How can an antibody cover a greasy patch and also satisfy the charges around it? That is the problem posed by this site on a VapC9 PIN-like domain-containing protein from unclassified Candidatus Bathyarchaeota, where hydrophobic side chains on helices lie among lysines, arginines and acids. All structures and outcomes here are computed predictions, and real binding may differ.

Target sequence: MPYRVILDSNFLFLVVSTKLDIFSEIENIIPGRVQFCIADLVRKELVKLSLKKSEVGRKAEFALRLVDKCDNVKIESKDFEKVDDALVRFAGKNEVIVATSDKELRHRLRDINVPVIYVRGRSRVELEGFPLKCGG

Starting antibody Fv: VH: EVQLVESGGGLVQPGGSLRLSCAASGFFFFYFDMNWVRQAPGKGLEWVGQIDNDLDGYTTHYAESVKGRFTISRDDSKNSLYLQMNSLKTEDTAVYYCARDGGDNGKLDYWGQGTTVTVSS VL: DIVMTQTPLSLSVTPGQPASISCKSSQSLVDSDGDNLLNWVLQKPGQSPQRLIYEASNRASGVPDRFSGSGSGTDFTLKISRVEAEDVGVYYCMQSLELPTFGQGTKLEIK

Numbering is sequential along each chain. At the start, heavy F28, F30, Y31 and L55 cover a patch that includes target V15, V16, L20, F23, F62 and L66. Around it, antibody aspartates pair with target K19, R65 and R122, and heavy R100 pairs with target D21. Each round is compared with the reference, the best design so far.

Round 1. What does heavy G103N, in CDR-H3, do?

Result: It is predicted to weaken binding. The glycine only grazes target T18 and K19, and the asparagine variant cannot be placed reliably on the target. The loop may need glycine's small size or its backbone freedom.

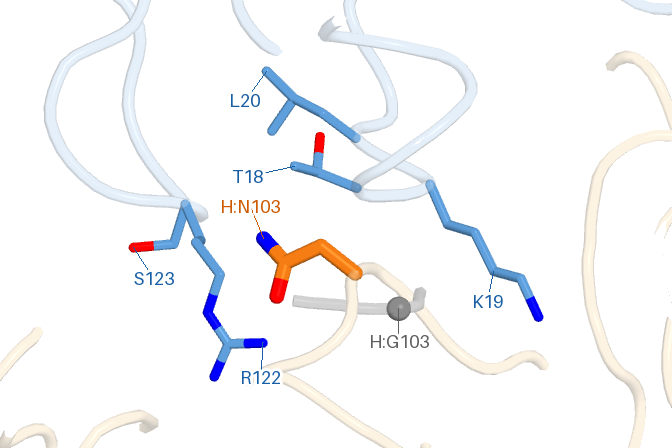
Heavy G103N, with the old residue in gray, the new one in orange and target T18, K19, L20, R122 and S123 in blue. Each close-up shows one of several predicted models, with close polar atoms joined by dashes; the text counts only contacts that most of the models share.

Round 2. How does threonine fare at the same position, in heavy G103T?

Result: This variant is also predicted to bind worse. Glycine's light contact again gives way to an uncertain binding geometry. Two differently shaped side chains lose ground, which suggests that glycine itself matters here, and it stays.

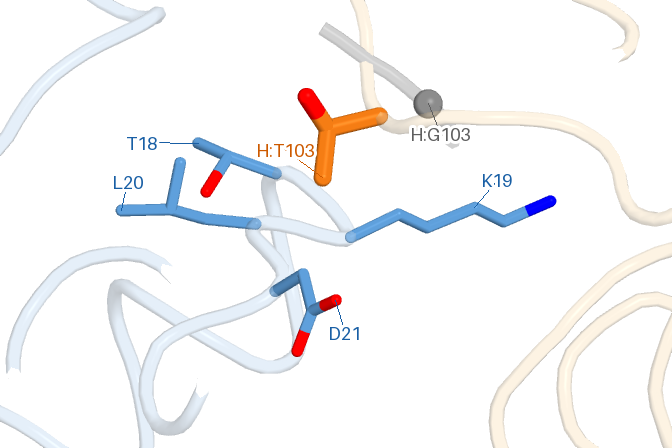
Heavy G103T beside target T18, K19, L20 and D21.

Round 3. What follows from heavy L55W, in CDR-H2?

Result: The modelled interaction gets weaker. Leucine rests against target V16, R58 and F62, whereas tryptophan yields no dependable complex. Both are hydrophobic, so the rigid indole may simply be a poor match for this space. Leucine is kept.

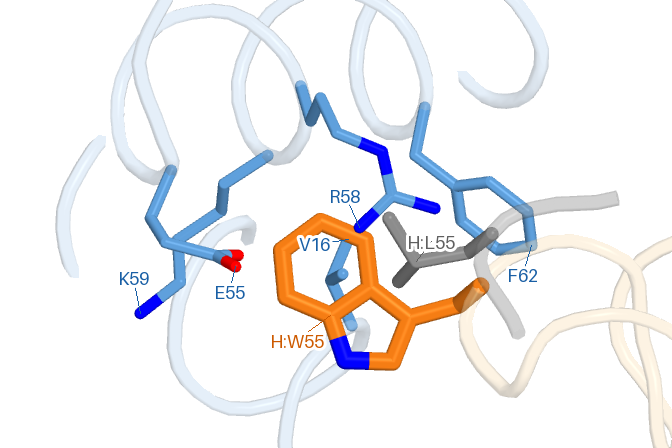
Heavy L55W with target V16, E55, R58, K59 and F62.

Round 4. What happens with heavy L55M/N105D, spanning CDR-H2 and CDR-H3?

Result: The pair comes out behind in the prediction and is dropped. Methionine replaces the leucine on target F62 with a more flexible chain. Heavy N105 touches target L20 and hydrogen-bonds to E25, so an aspartate there could face a like charge. The new contacts are uncertain, and neither edit can be blamed alone.

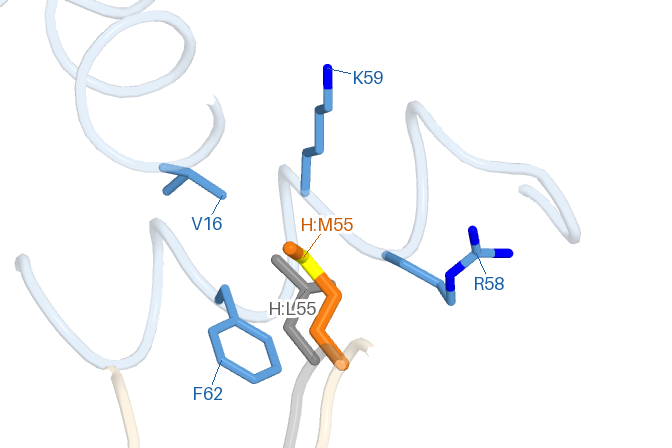
Heavy L55M with target V16, R58, K59 and F62.

Round 5. How does heavy N53W, in CDR-H2, compare with the reference?

Result: It is predicted to be harmful. Asparagine lies against target F62, and although an indole could in principle stack on that ring, no convincing arrangement emerges. Crowding is a plausible cause, and the reference stands.

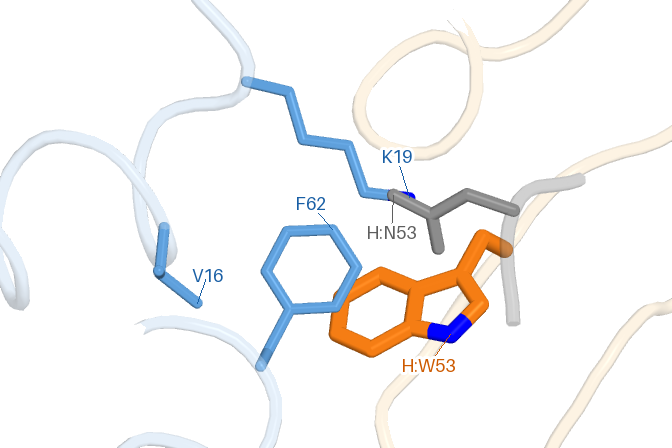
Heavy N53W near target V16, K19 and F62.

Round 6. What is the effect of heavy F30Q/F32H, both in CDR-H1?

Result: The variant is predicted to bind far worse and is set aside. Heavy F30 nestles among target F62, R65 and L66, while heavy F32 leans on target D21. With both made more polar, the antibody has no clear position on the target. Lost hydrophobic burial is a likely reason, though each edit's share is unknown.

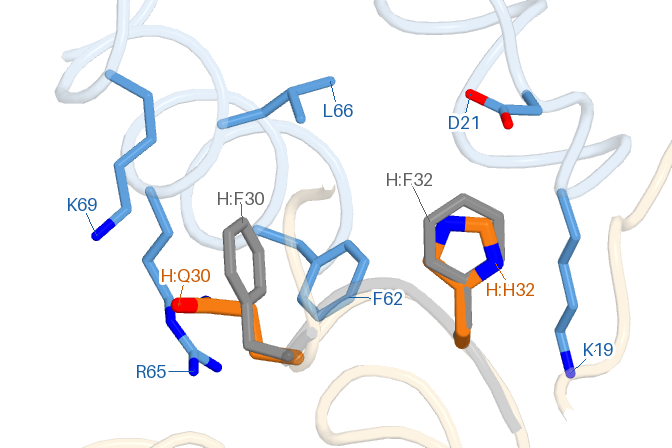
Heavy F30Q/F32H laid onto the reference's pose, with target K19, D21, F62, R65, L66 and K69.

Round 7. What does heavy D54A, in CDR-H2, change?

Result: It is predicted to be harmless, with no clear gain, so aspartate stays. Heavy D54 forms a salt bridge with target R65, while alanine merely brushes F62 and R65. The bridge seems to add little, perhaps because pairing the charges only just repays the cost of shedding their water.

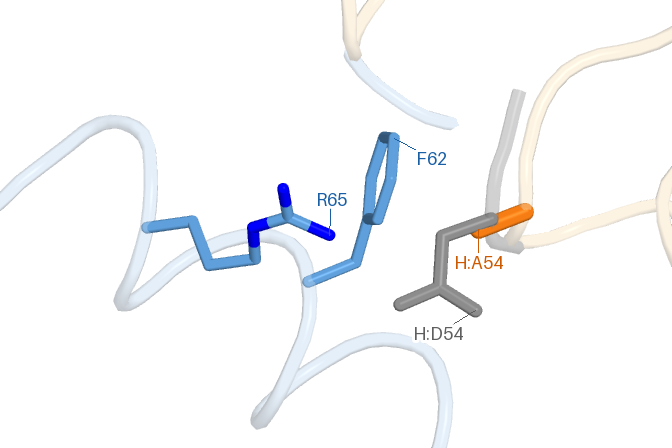
Heavy D54A beside target F62 and R65.

Round 8. Where does heavy N105R, in CDR-H3, leave the design?

Result: It is predicted to strengthen binding and enters the reference. Asparagine's hydrogen bond to target E25 becomes a salt bridge. Arginine keeps the contact with target L20 and also reaches S123, lying against it and hydrogen-bonding to its backbone. Its length and positive charge both appear to suit this acidic spot.

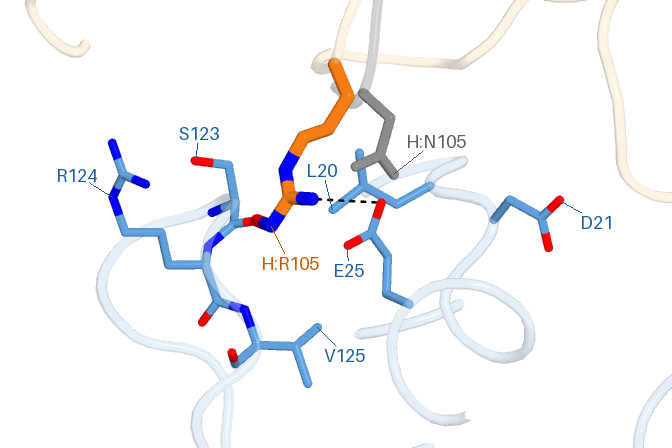
Heavy N105R with target L20, D21, E25, S123, R124 and V125.

Round 9. On this background, what comes of heavy N53Y?

Result: The modelled interaction gets much weaker, and asparagine is retained. Its contact with target F62 is replaced by a complex too uncertain to interpret. Together with the tryptophan of round 5, this suggests too little room for a large ring.

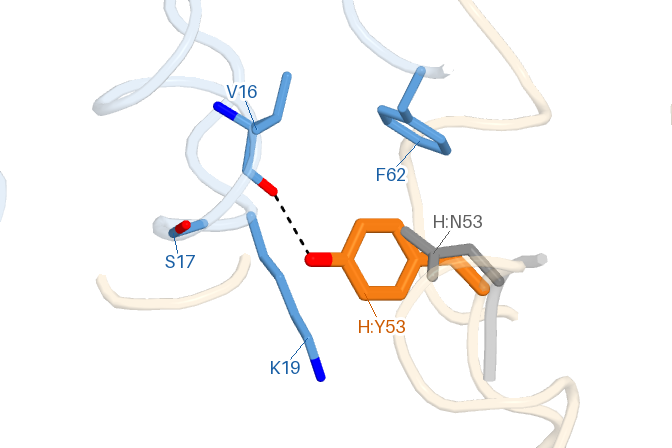
Heavy N53Y near target V16, S17, K19 and F62.

Round 10. How does heavy R105H fare?

Result: It is predicted to bind worse, so arginine remains. Histidine only skims target S123, giving up the E25 salt bridge, the L20 contact and the backbone hydrogen bond. It is probably too short, and too seldom charged, to do arginine's job. A contact gained between heavy R100 and target D21 does not compensate.

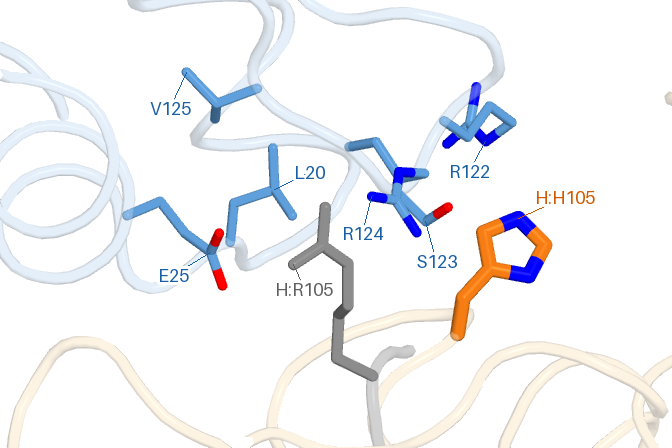
Heavy R105H with target L20, E25, R122, S123, R124 and V125.

Round 11. What does heavy Y31F/D52E, in CDR-H1 and CDR-H2, do?

Result: It comes out ahead in the prediction, and both edits are carried forward. Tyrosine hydrogen-bonds to the backbone of target V15 and L20. Phenylalanine loses those bonds but still fits against target V15, K19, L20, F62 and L66, and adds V16. Heavy position 52 has no lasting target contact with either acid. A wholly nonpolar ring may suit this pocket, but an indirect effect of the glutamate could equally explain the gain.

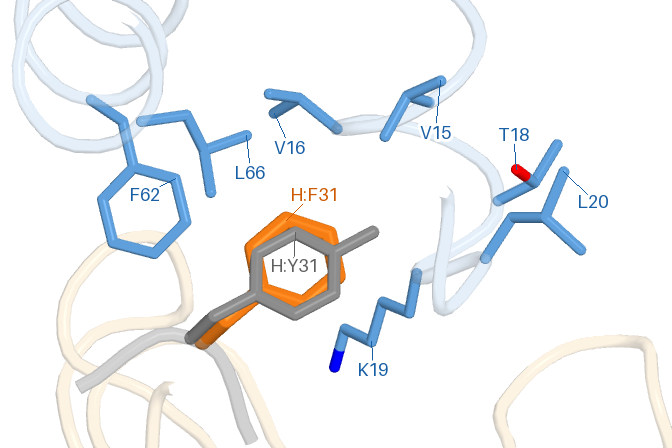
Heavy Y31F among target V15, V16, T18, K19, L20, F62 and L66.

Round 12. What happens with heavy F28M/F30M, in CDR-H1?

Result: Binding is predicted to weaken sharply, and both rings are kept. Heavy F28 covers target F23, L66 and K69, and heavy F30 covers target F62, R65 and L66. The methionine variant has no trustworthy placement. Since methionine is also hydrophobic, a flat, rigid ring probably matters at one or both positions.

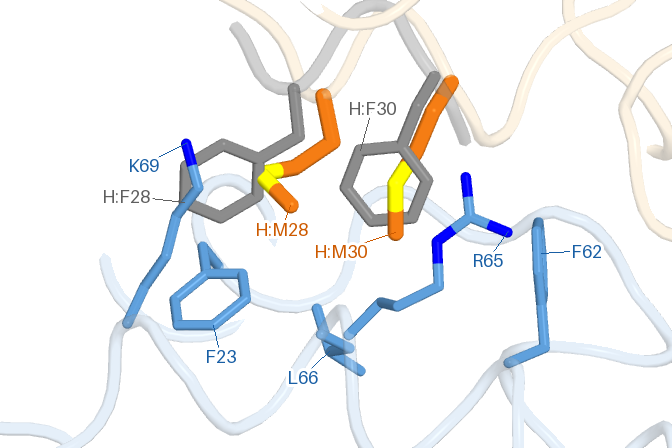
Heavy F28M/F30M with target F23, F62, R65, L66 and K69.

Round 13. What follows from light D33K, a charge reversal in CDR-L1?

Result: Predicted binding is about the same, and the edit is not adopted. Aspartate forms a salt bridge with target R122, while lysine still touches that arginine but brings a like charge close. Light E55 takes up a bridge to target R122, which may offset the loss. Meanwhile target L20 gains contact with heavy R105 and loses it with heavy F31.

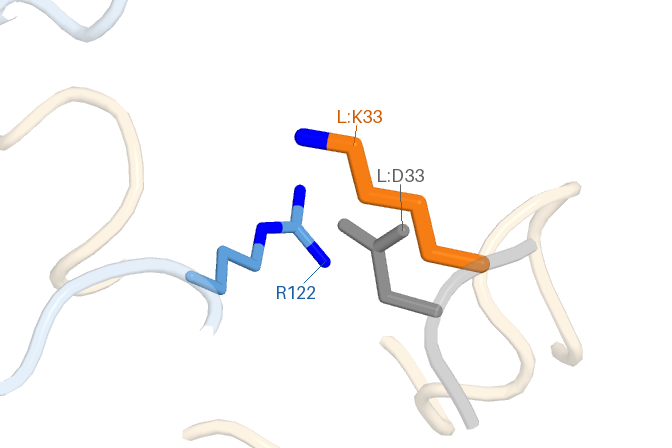
Light D33K beside target R122.

Round 14. How does heavy F30D compare with the reference?

Result: It falls far behind in the prediction. Phenylalanine's fit against target F62, R65 and L66 gives way to an unresolved complex. Aspartate might pair with the arginine, but it cannot cover the nonpolar neighbours and would probably be costly to bury. This single edit isolates the value of heavy F30, which stays.

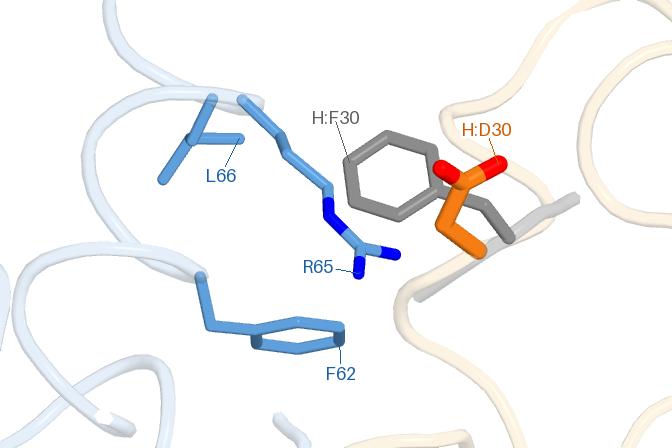
Heavy F30D with target F62, R65 and L66.

Round 15. What is the effect of heavy G102S, in CDR-H3?

Result: It is predicted to be helpful and joins the reference. Glycine grazes target K19, and serine extends that faint contact to L20 and D21. Heavy R100 gains packing against target D21, while heavy F31 loses it against target L20. Serine may steady the loop, but these small shifts do not clearly explain the gain.

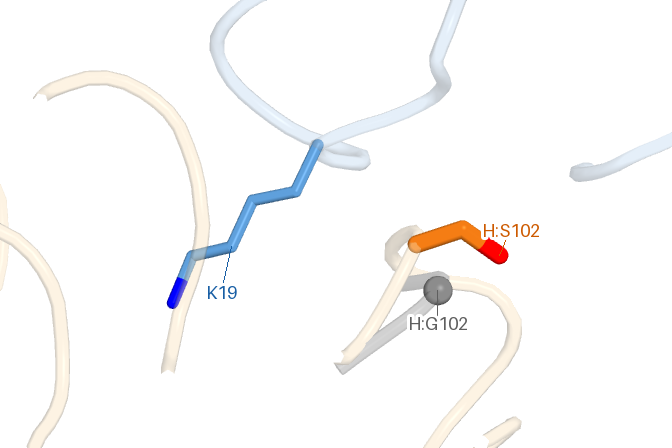
Heavy G102S next to target K19.

Round 16. What does heavy D54L do?

Result: The variant is predicted to bind much worse, so aspartate is kept. Leucine loses the salt bridge to target R65 and makes only glancing contact with F62 and R65. Alanine loses the same bridge harmlessly in round 7, on an earlier reference, so that loss alone is a poor explanation. Leucine's nonpolar bulk may be the trouble, despite a regained contact between heavy F31 and target L20.

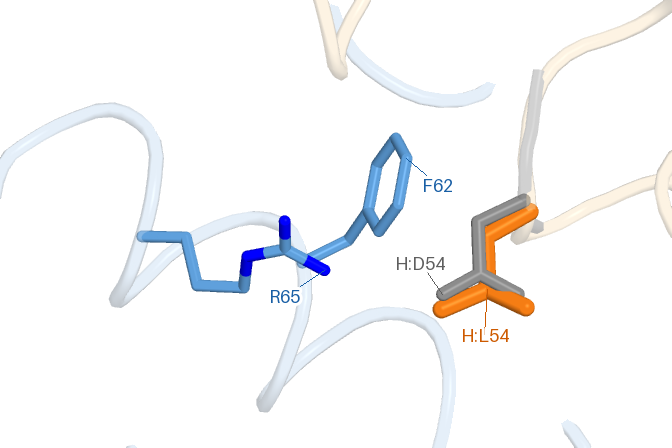
Heavy D54L beside target F62 and R65.

Round 17. What comes of heavy K107G, in CDR-H3?

Result: The modelled interaction gets stronger, and the edit is kept. Neither lysine nor glycine contacts the target consistently, so the contacts offer no explanation. A change in loop shape or the removal of a positive charge could act indirectly.

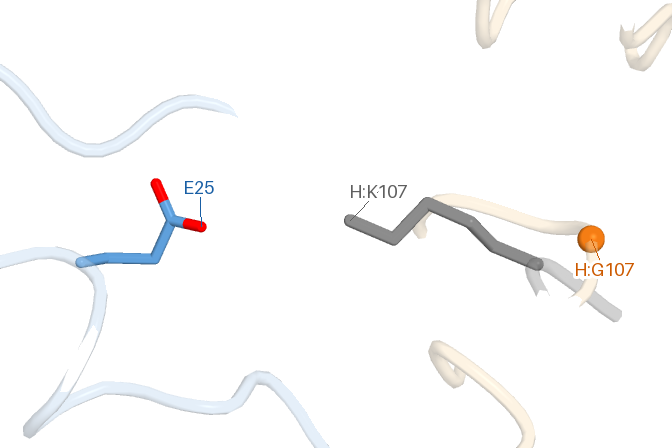
Heavy K107G with target E25.

The best design of the series carries heavy Y31F/D52E/G102S/N105R/K107G and an unchanged light chain. It is predicted to bind far better than the start, with a confidently modelled interface.

Final sequence: VH: EVQLVESGGGLVQPGGSLRLSCAASGFFFFFFDMNWVRQAPGKGLEWVGQIENDLDGYTTHYAESVKGRFTISRDDSKNSLYLQMNSLKTEDTAVYYCARDSGDRGGLDYWGQGTTVTVSS VL: DIVMTQTPLSLSVTPGQPASISCKSSQSLVDSDGDNLLNWVLQKPGQSPQRLIYEASNRASGVPDRFSGSGSGTDFTLKISRVEAEDVGVYYCMQSLELPTFGQGTKLEIK

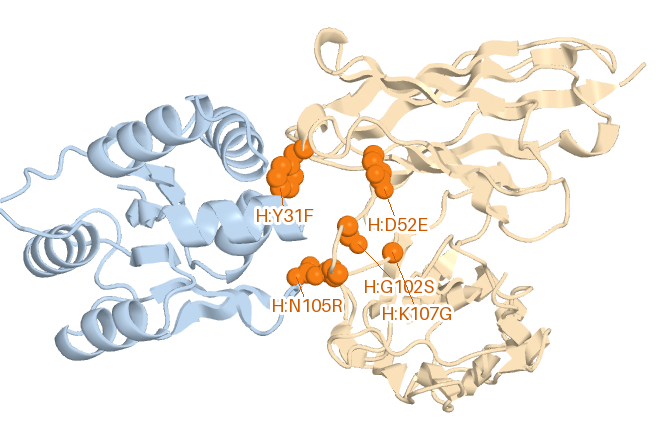
The whole final complex, with the target in pale blue, the antibody in pale orange and the side chains that differ from the start as orange spheres.

What, then, does this target want from a binder? The predictions favor an aromatic core, with phenylalanines at heavy 28, 30 and 31 covering target V15, V16, F23, F62 and L66. The evidence is most direct for heavy F30, since the other two change only in paired edits. Beside target F62, they favor the moderate sizes of heavy N53 and L55.

Around that core, the favored design matches charges. Heavy D33 and D56 meet target K19, heavy R100 meets target D21, and heavy D104 meets target R122, though no round tests these pairs. A long, positive side chain is preferred at heavy 105, reaching target E25 and the S123 backbone. The salt bridges from heavy D54 and light D33 appear dispensable. Within CDR-H3, the predictions prefer serine at heavy 102 and glycine at heavy 103 and 107, despite little or no direct contact.

The changes to avoid, by the same predictions, are large rings at heavy 53 or 55, leucine at heavy 54, asparagine or threonine at heavy 103, histidine in place of heavy R105, and any of the tested edits that remove the ring at heavy 30.